An antibody Fv against a winged helix-turn-helix protein from Halobacteriales

The surface covered by this antibody fragment, on a winged helix-turn-helix domain-containing protein from Halobacteriales, consisted of loops rich in aromatic and aliphatic side chains, together with short strands and charged helical segments. All structures and outcomes were computed rather than measured, with each change in binding reflecting how a structure prediction model rated that variant's interface.

Target sequence: MSERQPAEWMCNLDERIMELLKREGWATARHIERTMRMNASKGRSYERLRMLTYAGLVAPIFEDSTMYELTREGQMYLAGELDAQHQPRPNPQAV

Starting Fv: VH: EVQLVQSGAEVKKPGESLRISCKGSGYVSFRIILTWVRQMPGKGLEWMGRIYLDSSNTNYSPSFQGHVTISADKSISTAYLQWSSLKASDTAMYYCARIVGIKSQILAYWGQGTLVTVSS VL: DIQMTQSPSSLSASVGDRVTITCRASQSVGEDLNWYQQKPGKAPKLLIYAADDLASGVPSRFSGSGSGTDFTLTISSLQPEDFATYYCQQGDSSYPITFGQGTKVEIK

Numbering is sequential along each chain. Binder residues are marked VH or VL, and unmarked residues belong to the target. At the start, CDR-H1 lay along L70 to R72, while CDR-H3 reached from E24 and G25 to I61, F62 and M67. Each variant was built on the running best and compared with it.

1. VH S29R replaced a CDR-H1 serine that only grazed E69 through R72. The variant ranked worse. The arginine formed a salt bridge with E69, but VH V28 lost contact with T71 and VH I106 with M67, so the new charge pair may have cost more in packing than it returned.

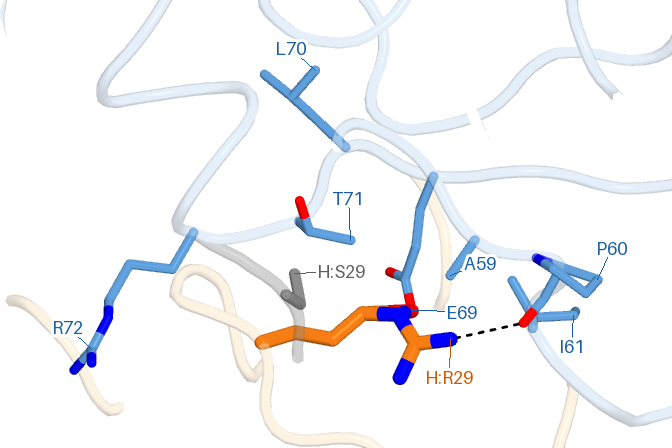
VH S29R near E69, L70, T71 and R72, with the old side chain gray, the new one orange and target residues blue. Each close-up shows one of several predicted models, with close polar atoms joined by dashes; the discussion ignores those that don't recur across predictions.

2. VH F30L removed a CDR-H1 ring that rested against K22, L70 and Q75, at a position hydrogen-bonded to L70 backbone to backbone. The substitution was expected to reduce affinity. Leucine touched R72 instead, and VH V28 lost its hold on T71 and R72. New contacts from VL to R34 and target T28 apparently could not offset the disturbed loop.

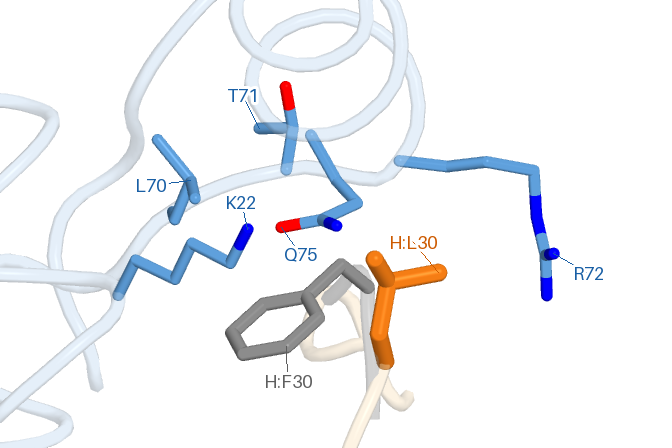
VH F30L beside K22, L70, R72 and Q75.

3. VH A108V enlarged a CDR-H3 alanine lying against F62. The modelled interface improved, and this became the running best. Valine kept the F62 contact while VH V100 gained one with W26, suggesting that a little extra nonpolar bulk seated the loop more snugly.

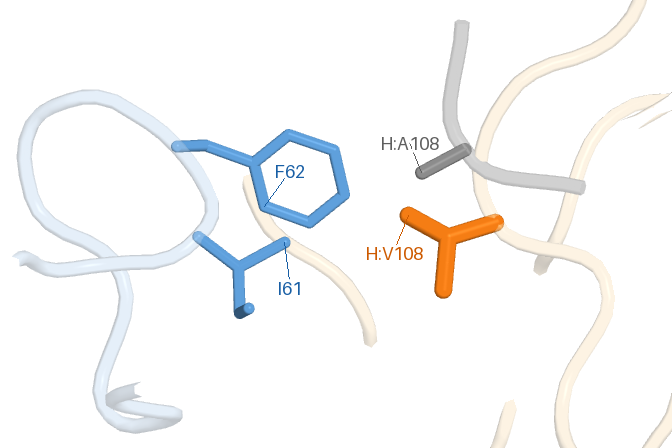
VH A108V next to I61 and F62.

4. VH V100D/VL D52E changed a CDR-H3 valine touching W26 and I61 and a CDR-L2 aspartate paired with R30. The variant was expected to be a far weaker binder. Glutamate preserved the salt bridge, whereas VH D100 scarcely reached I61 and VH I102 left G25. Placing a charge against nonpolar side chains was the likelier cause, since it would sacrifice hydration without gaining a partner.

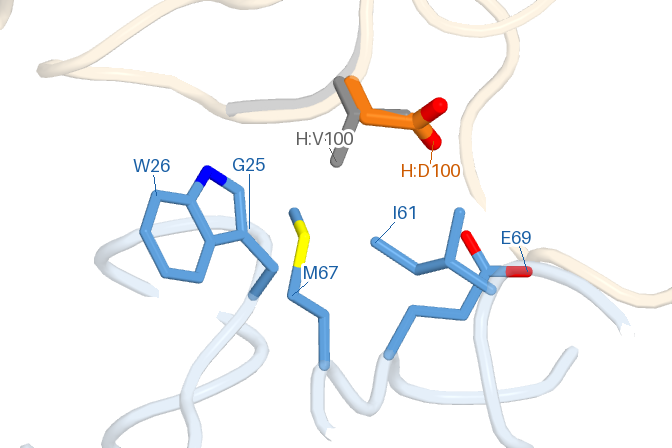
VH V100D among W26, I61, M67 and E69.

5. VH R98K/V100I altered the CDR-H3 arginine that formed a salt bridge with E69 and the valine against W26 and I61. The ranking hardly moved, and neither substitution was kept. Isoleucine retained both contacts, but lysine lost the bridge, and contacts elsewhere with T71 and E63 disappeared. Either these losses mattered little or the larger isoleucine compensated.

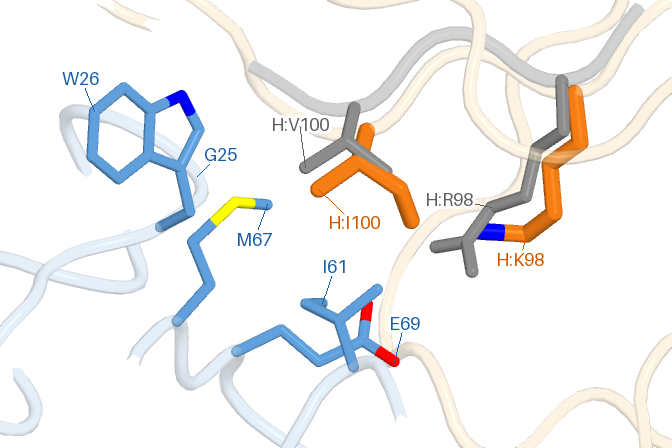
VH R98K/V100I with W26, I61 and E69.

6. VH V28T/L107I changed a CDR-H1 valine, which touched T71 and shared a backbone hydrogen bond with R72, and a CDR-H3 leucine with no stable target contact. This variant ranked better and became the running best. Threonine kept only the R72 bond, and VH I107 still made no lasting contact. VH R31 gained a hydrogen bond to the K22 backbone, while VH I102 lost G25. These contacts did not clearly explain the gain or assign it to either substitution.

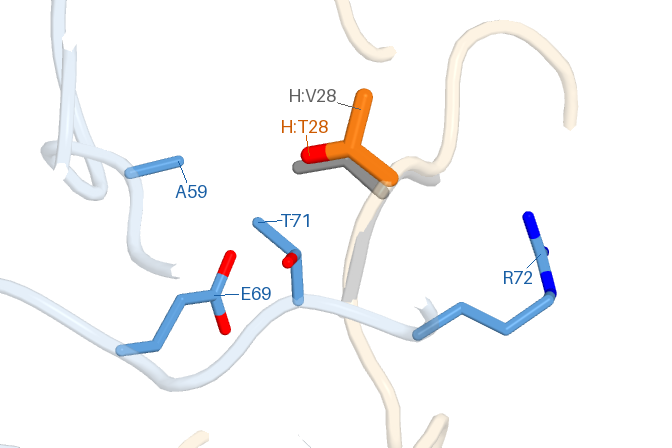
VH V28T near A59, E69, T71 and R72.

7. VH V100W/G101F put aromatic rings in place of the valine against I61 and a CDR-H3 glycine that skimmed E24, G25 and W26. By the model, the variant was far less likely to bind. Neither new residue could be placed reliably, so no contacts could be read, although two adjacent rings may simply have exceeded the available space.

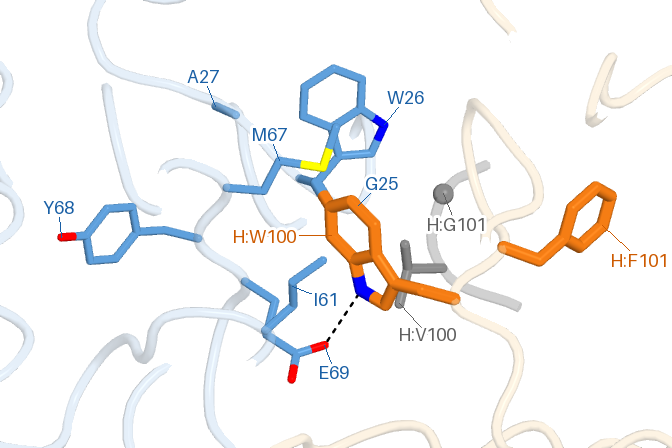
VH V100W/G101F with G25, W26, I61 and M67.

8. VH I102L/VL D92S changed a CDR-H3 isoleucine, held to E24 by packing and a backbone hydrogen bond, and a CDR-L3 aspartate with no persistent target partner. Predicted affinity was essentially unchanged, and the running best stood. Leucine reproduced both E24 interactions and serine stayed uninvolved, as might be expected of a swap between isomers paired with a peripheral change.

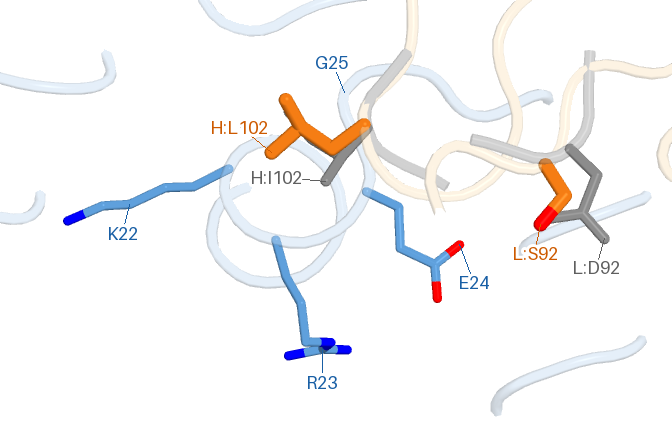
VH I102L/VL D92S, shown with the target segment K22 to G25.

9. VH V108I/VL Y49I replaced the valine that now touched I61 and F62, and a framework tyrosine that lay against W26 and M67 and hydrogen-bonded to T66. The modelled interface deteriorated. VH I108 traded F62 for M67, and VL I49 kept its packing but had no hydroxyl for T66. VL L46 also lost F62, and CDR-H1 lost its backbone bonds to L70 and R72. These losses probably outweighed new contacts with A59, E69 and G25.

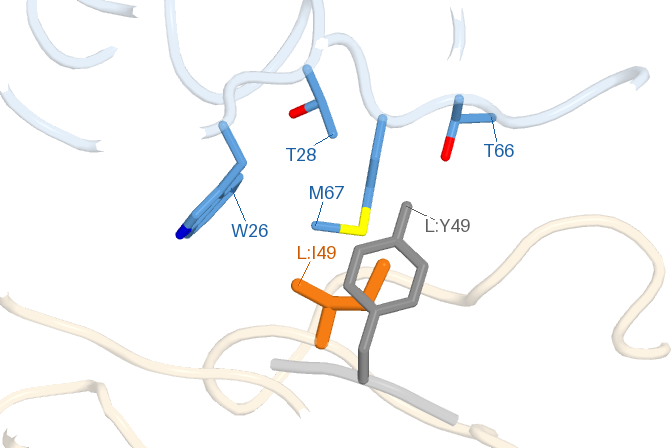
VL Y49I beside target W26, T28, T66 and M67.

10. VH Y27H/I102K changed a CDR-H1 tyrosine at the fringe of R72 and the isoleucine against E24. A weaker binder was predicted. Histidine made no stable contact, and lysine kept the E24 backbone bond but lost the packing without forming a salt bridge. Contacts with K22, I61 and F62 were lost elsewhere as others formed with R34, T66 and M67. Nonpolar contact may have suited E24 better than an opposite charge, though the substitutions were not separated.

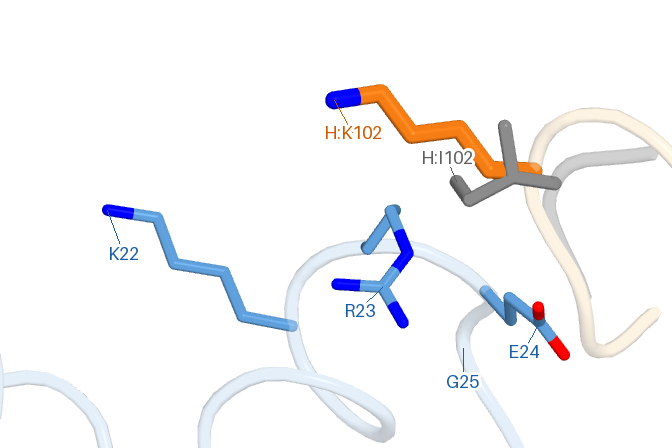
VH I102K near K22, R23, E24 and G25.

11. VH R98K/S104D altered the arginine paired with E69 and a CDR-H3 serine whose backbone hydrogen-bonded to W26. The pair was expected to reduce affinity. Aspartate kept that bond, but lysine disengaged from E69. Other contacts with K22, W26 and F62 were lost despite gains at E24 and G25. Because VH R98K had been tolerated alongside VH V100I, either the aspartate, perhaps repelled by E24, or an uncompensated loss of the bridge could have been responsible.

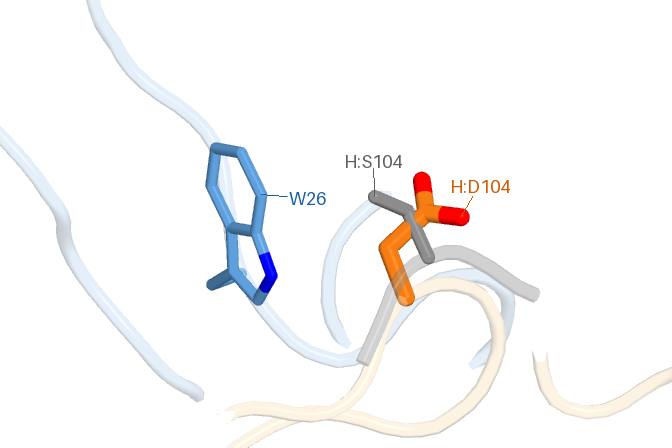
VH S104D next to W26.

12. VH Y27W/G101N replaced the tyrosine that brushed R72 and the glycine that skimmed E24 to W26. The variant ranked far worse. Tryptophan remained marginal, while asparagine lay against W26 and hydrogen-bonded to it. However, VH I102 lost both E24 interactions and VH R31 its bond to K22, suggesting that a side chain at VH 101 displaced the neighbouring backbone.

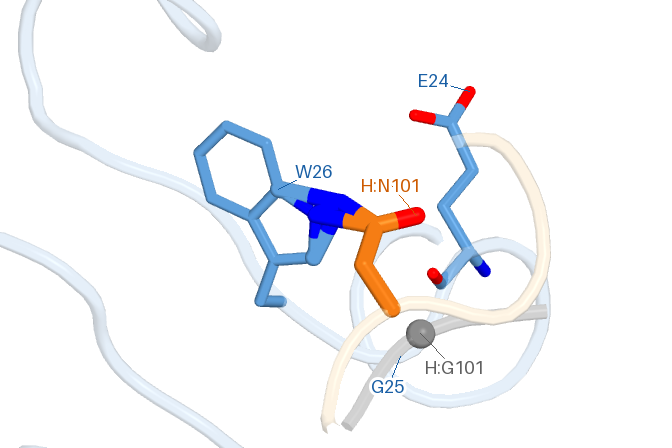
VH G101N with E24, G25 and W26.

13. VH I102F/K103I changed the isoleucine against E24 and the adjacent CDR-H3 lysine, which made only glancing contact with that glutamate. The substitutions were expected to enhance affinity, and both entered the running best. Phenylalanine kept the backbone bond and spread across K22, E24 and G25, while VH I103 settled against E24. Their broader combined packing probably outweighed the loss of the bond from VH R31 to K22.

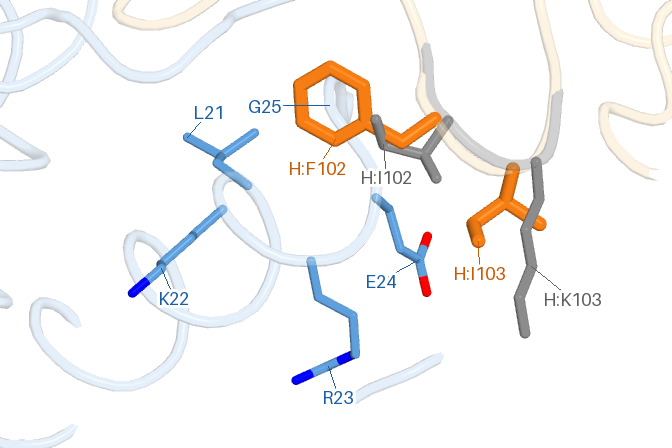
VH I102F/K103I alongside target residues L21 to G25.

14. VH T28Q lengthened the CDR-H1 residue whose backbone bonded to R72. The modelled interface was about as good as before, so threonine stayed. Glutamine preserved the bond and reached A59, but VH S29 lost its packing and hydrogen bond with E69, apparently an even exchange.

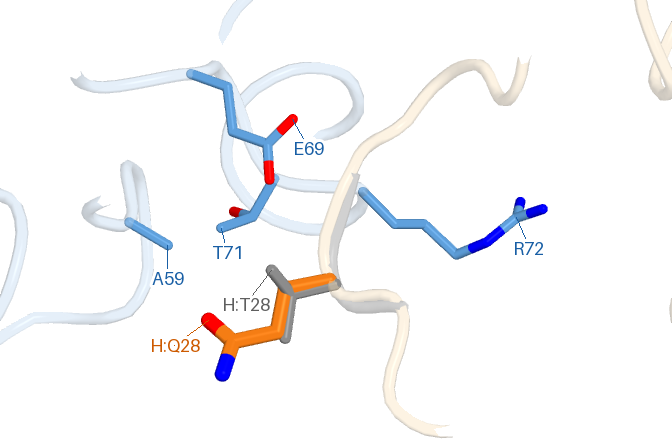
VH T28Q among A59, E69, T71 and R72.

15. VH F30W/G101L enlarged both the ring against K22, L70 and Q75 and the glycine beside E24 to W26. The modelled interface deteriorated sharply. Tryptophan retained the phenylalanine's contacts and the leucine backbone bonded to W26, but VH F102 lost K22 and VH I103 lost E24. Those losses pointed to crowding at the former glycine, without clearing the tryptophan.

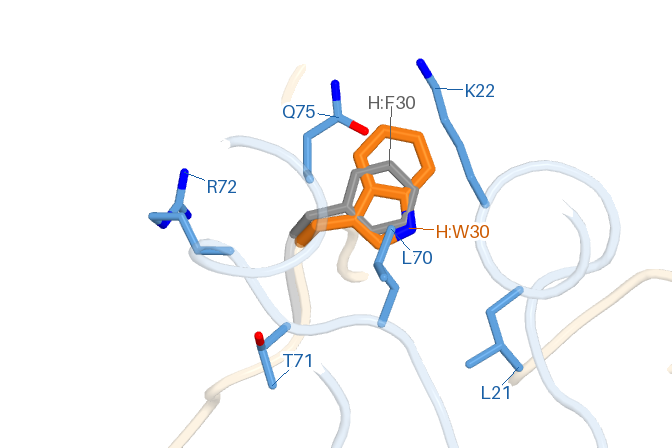
VH F30W near K22, L70 and Q75.

16. VH I106V shortened a CDR-H3 isoleucine resting on W26. The variant ranked about the same and was not carried forward. Valine touched both W26 and M67, so either branched side chain seemed adequate for this nonpolar patch.

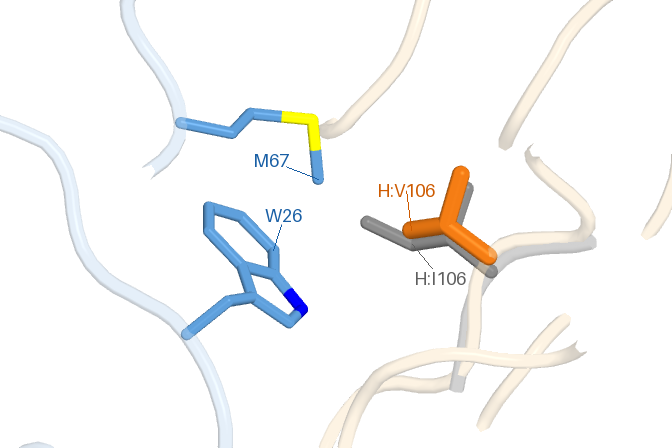
VH I106V beside W26 and M67.

17. VH V108L replaced the valine against I61 and F62. By the model, this variant was less likely to bind. Leucine kept both contacts, and a hydrogen bond to E69 passed from VH S29 to VH T28. The contacts offered no clear explanation, though the longer side chain may have fitted less well.

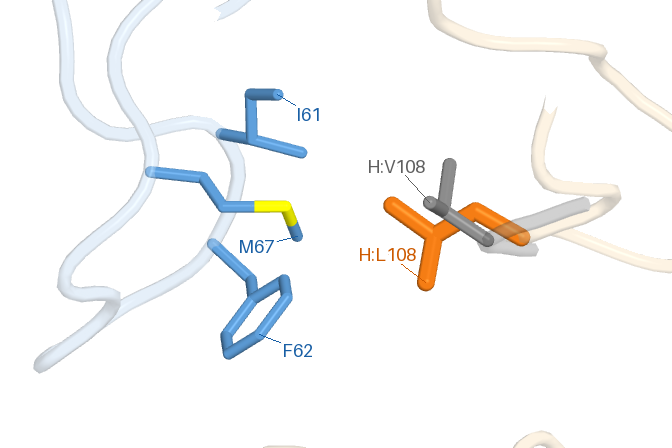
VH V108L with I61, F62 and M67.

18. VH F30M/S104R changed the phenylalanine against K22, L70 and Q75 and the serine whose backbone bonded to W26. Expected affinity stayed about level, and the running best was retained. Methionine touched only R72 and Q75 and lost the L70 backbone bond. Arginine formed a salt bridge with E24 and added packing and hydrogen bonds with W26 and target H31. Amid other shifts around K22 and E69, its gains may have balanced the loss of the ring.

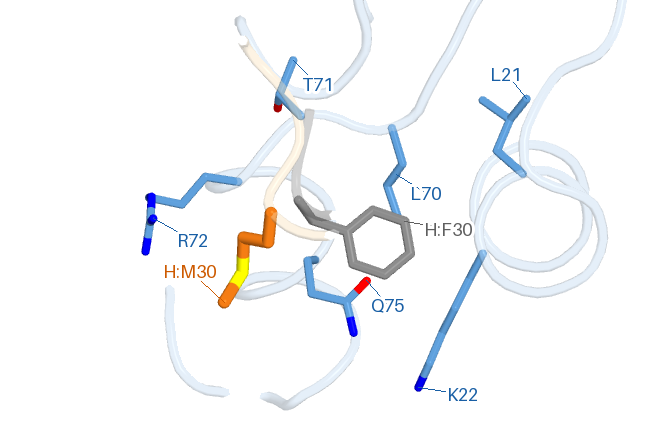
VH F30M among K22, L70, R72 and Q75.

The best design overall was variant 13, carrying VH V28T/I102F/K103I/L107I/A108V with VL unchanged. It ranked far better than the start, and its interface was predicted with confidence.

Final Fv: VH: EVQLVQSGAEVKKPGESLRISCKGSGYTSFRIILTWVRQMPGKGLEWMGRIYLDSSNTNYSPSFQGHVTISADKSISTAYLQWSSLKASDTAMYYCARIVGFISQIIVYWGQGTLVTVSS VL: DIQMTQSPSSLSASVGDRVTITCRASQSVGEDLNWYQQKPGKAPKLLIYAADDLASGVPSRFSGSGSGTDFTLTISSLQPEDFATYYCQQGDSSYPITFGQGTKVEIK

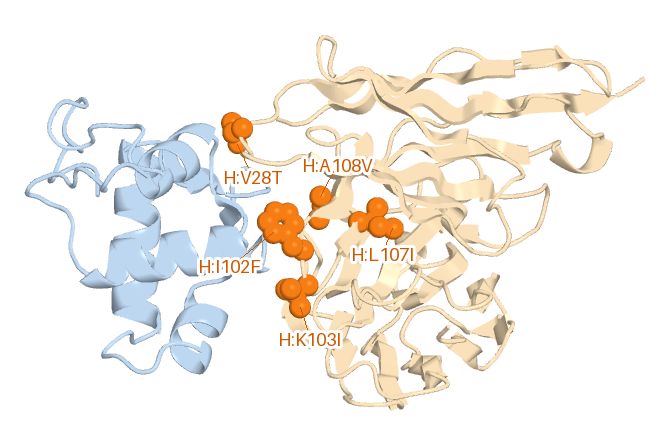
The final complex, with the target pale blue, the binder pale orange and side chains that differ from the start as orange spheres.

Against this target, the predictions favored fitted nonpolar packing supported by backbone hydrogen bonds. In CDR-H1, that meant an aromatic ring at VH 30 against K22, L70 and Q75, with backbone bonds from VH 28 and VH 30 to R72 and L70. In CDR-H3, it meant phenylalanine and isoleucine together at VH 102 and VH 103 over the K22 to G25 segment, valine or isoleucine at VH 100 and VH 106, and valine in preference to alanine or leucine at VH 108. VH Y109 covered F62, and VL Y49 engaged W26, T66 and M67. Salt bridges joined VL D52 and VL D53 to R30 and VH R98 to E69, although the last was dispensable in one variant.

The predictions disfavored arginine at VH 29 and leucine at VH 30 and, in paired substitutions, aspartate at VH 100 or VH 104 and lysine at VH 102. Every variant that replaced VH G101 ranked far worse. Each also carried a second substitution, but together they favored keeping glycine where CDR-H3 passed E24, G25 and W26.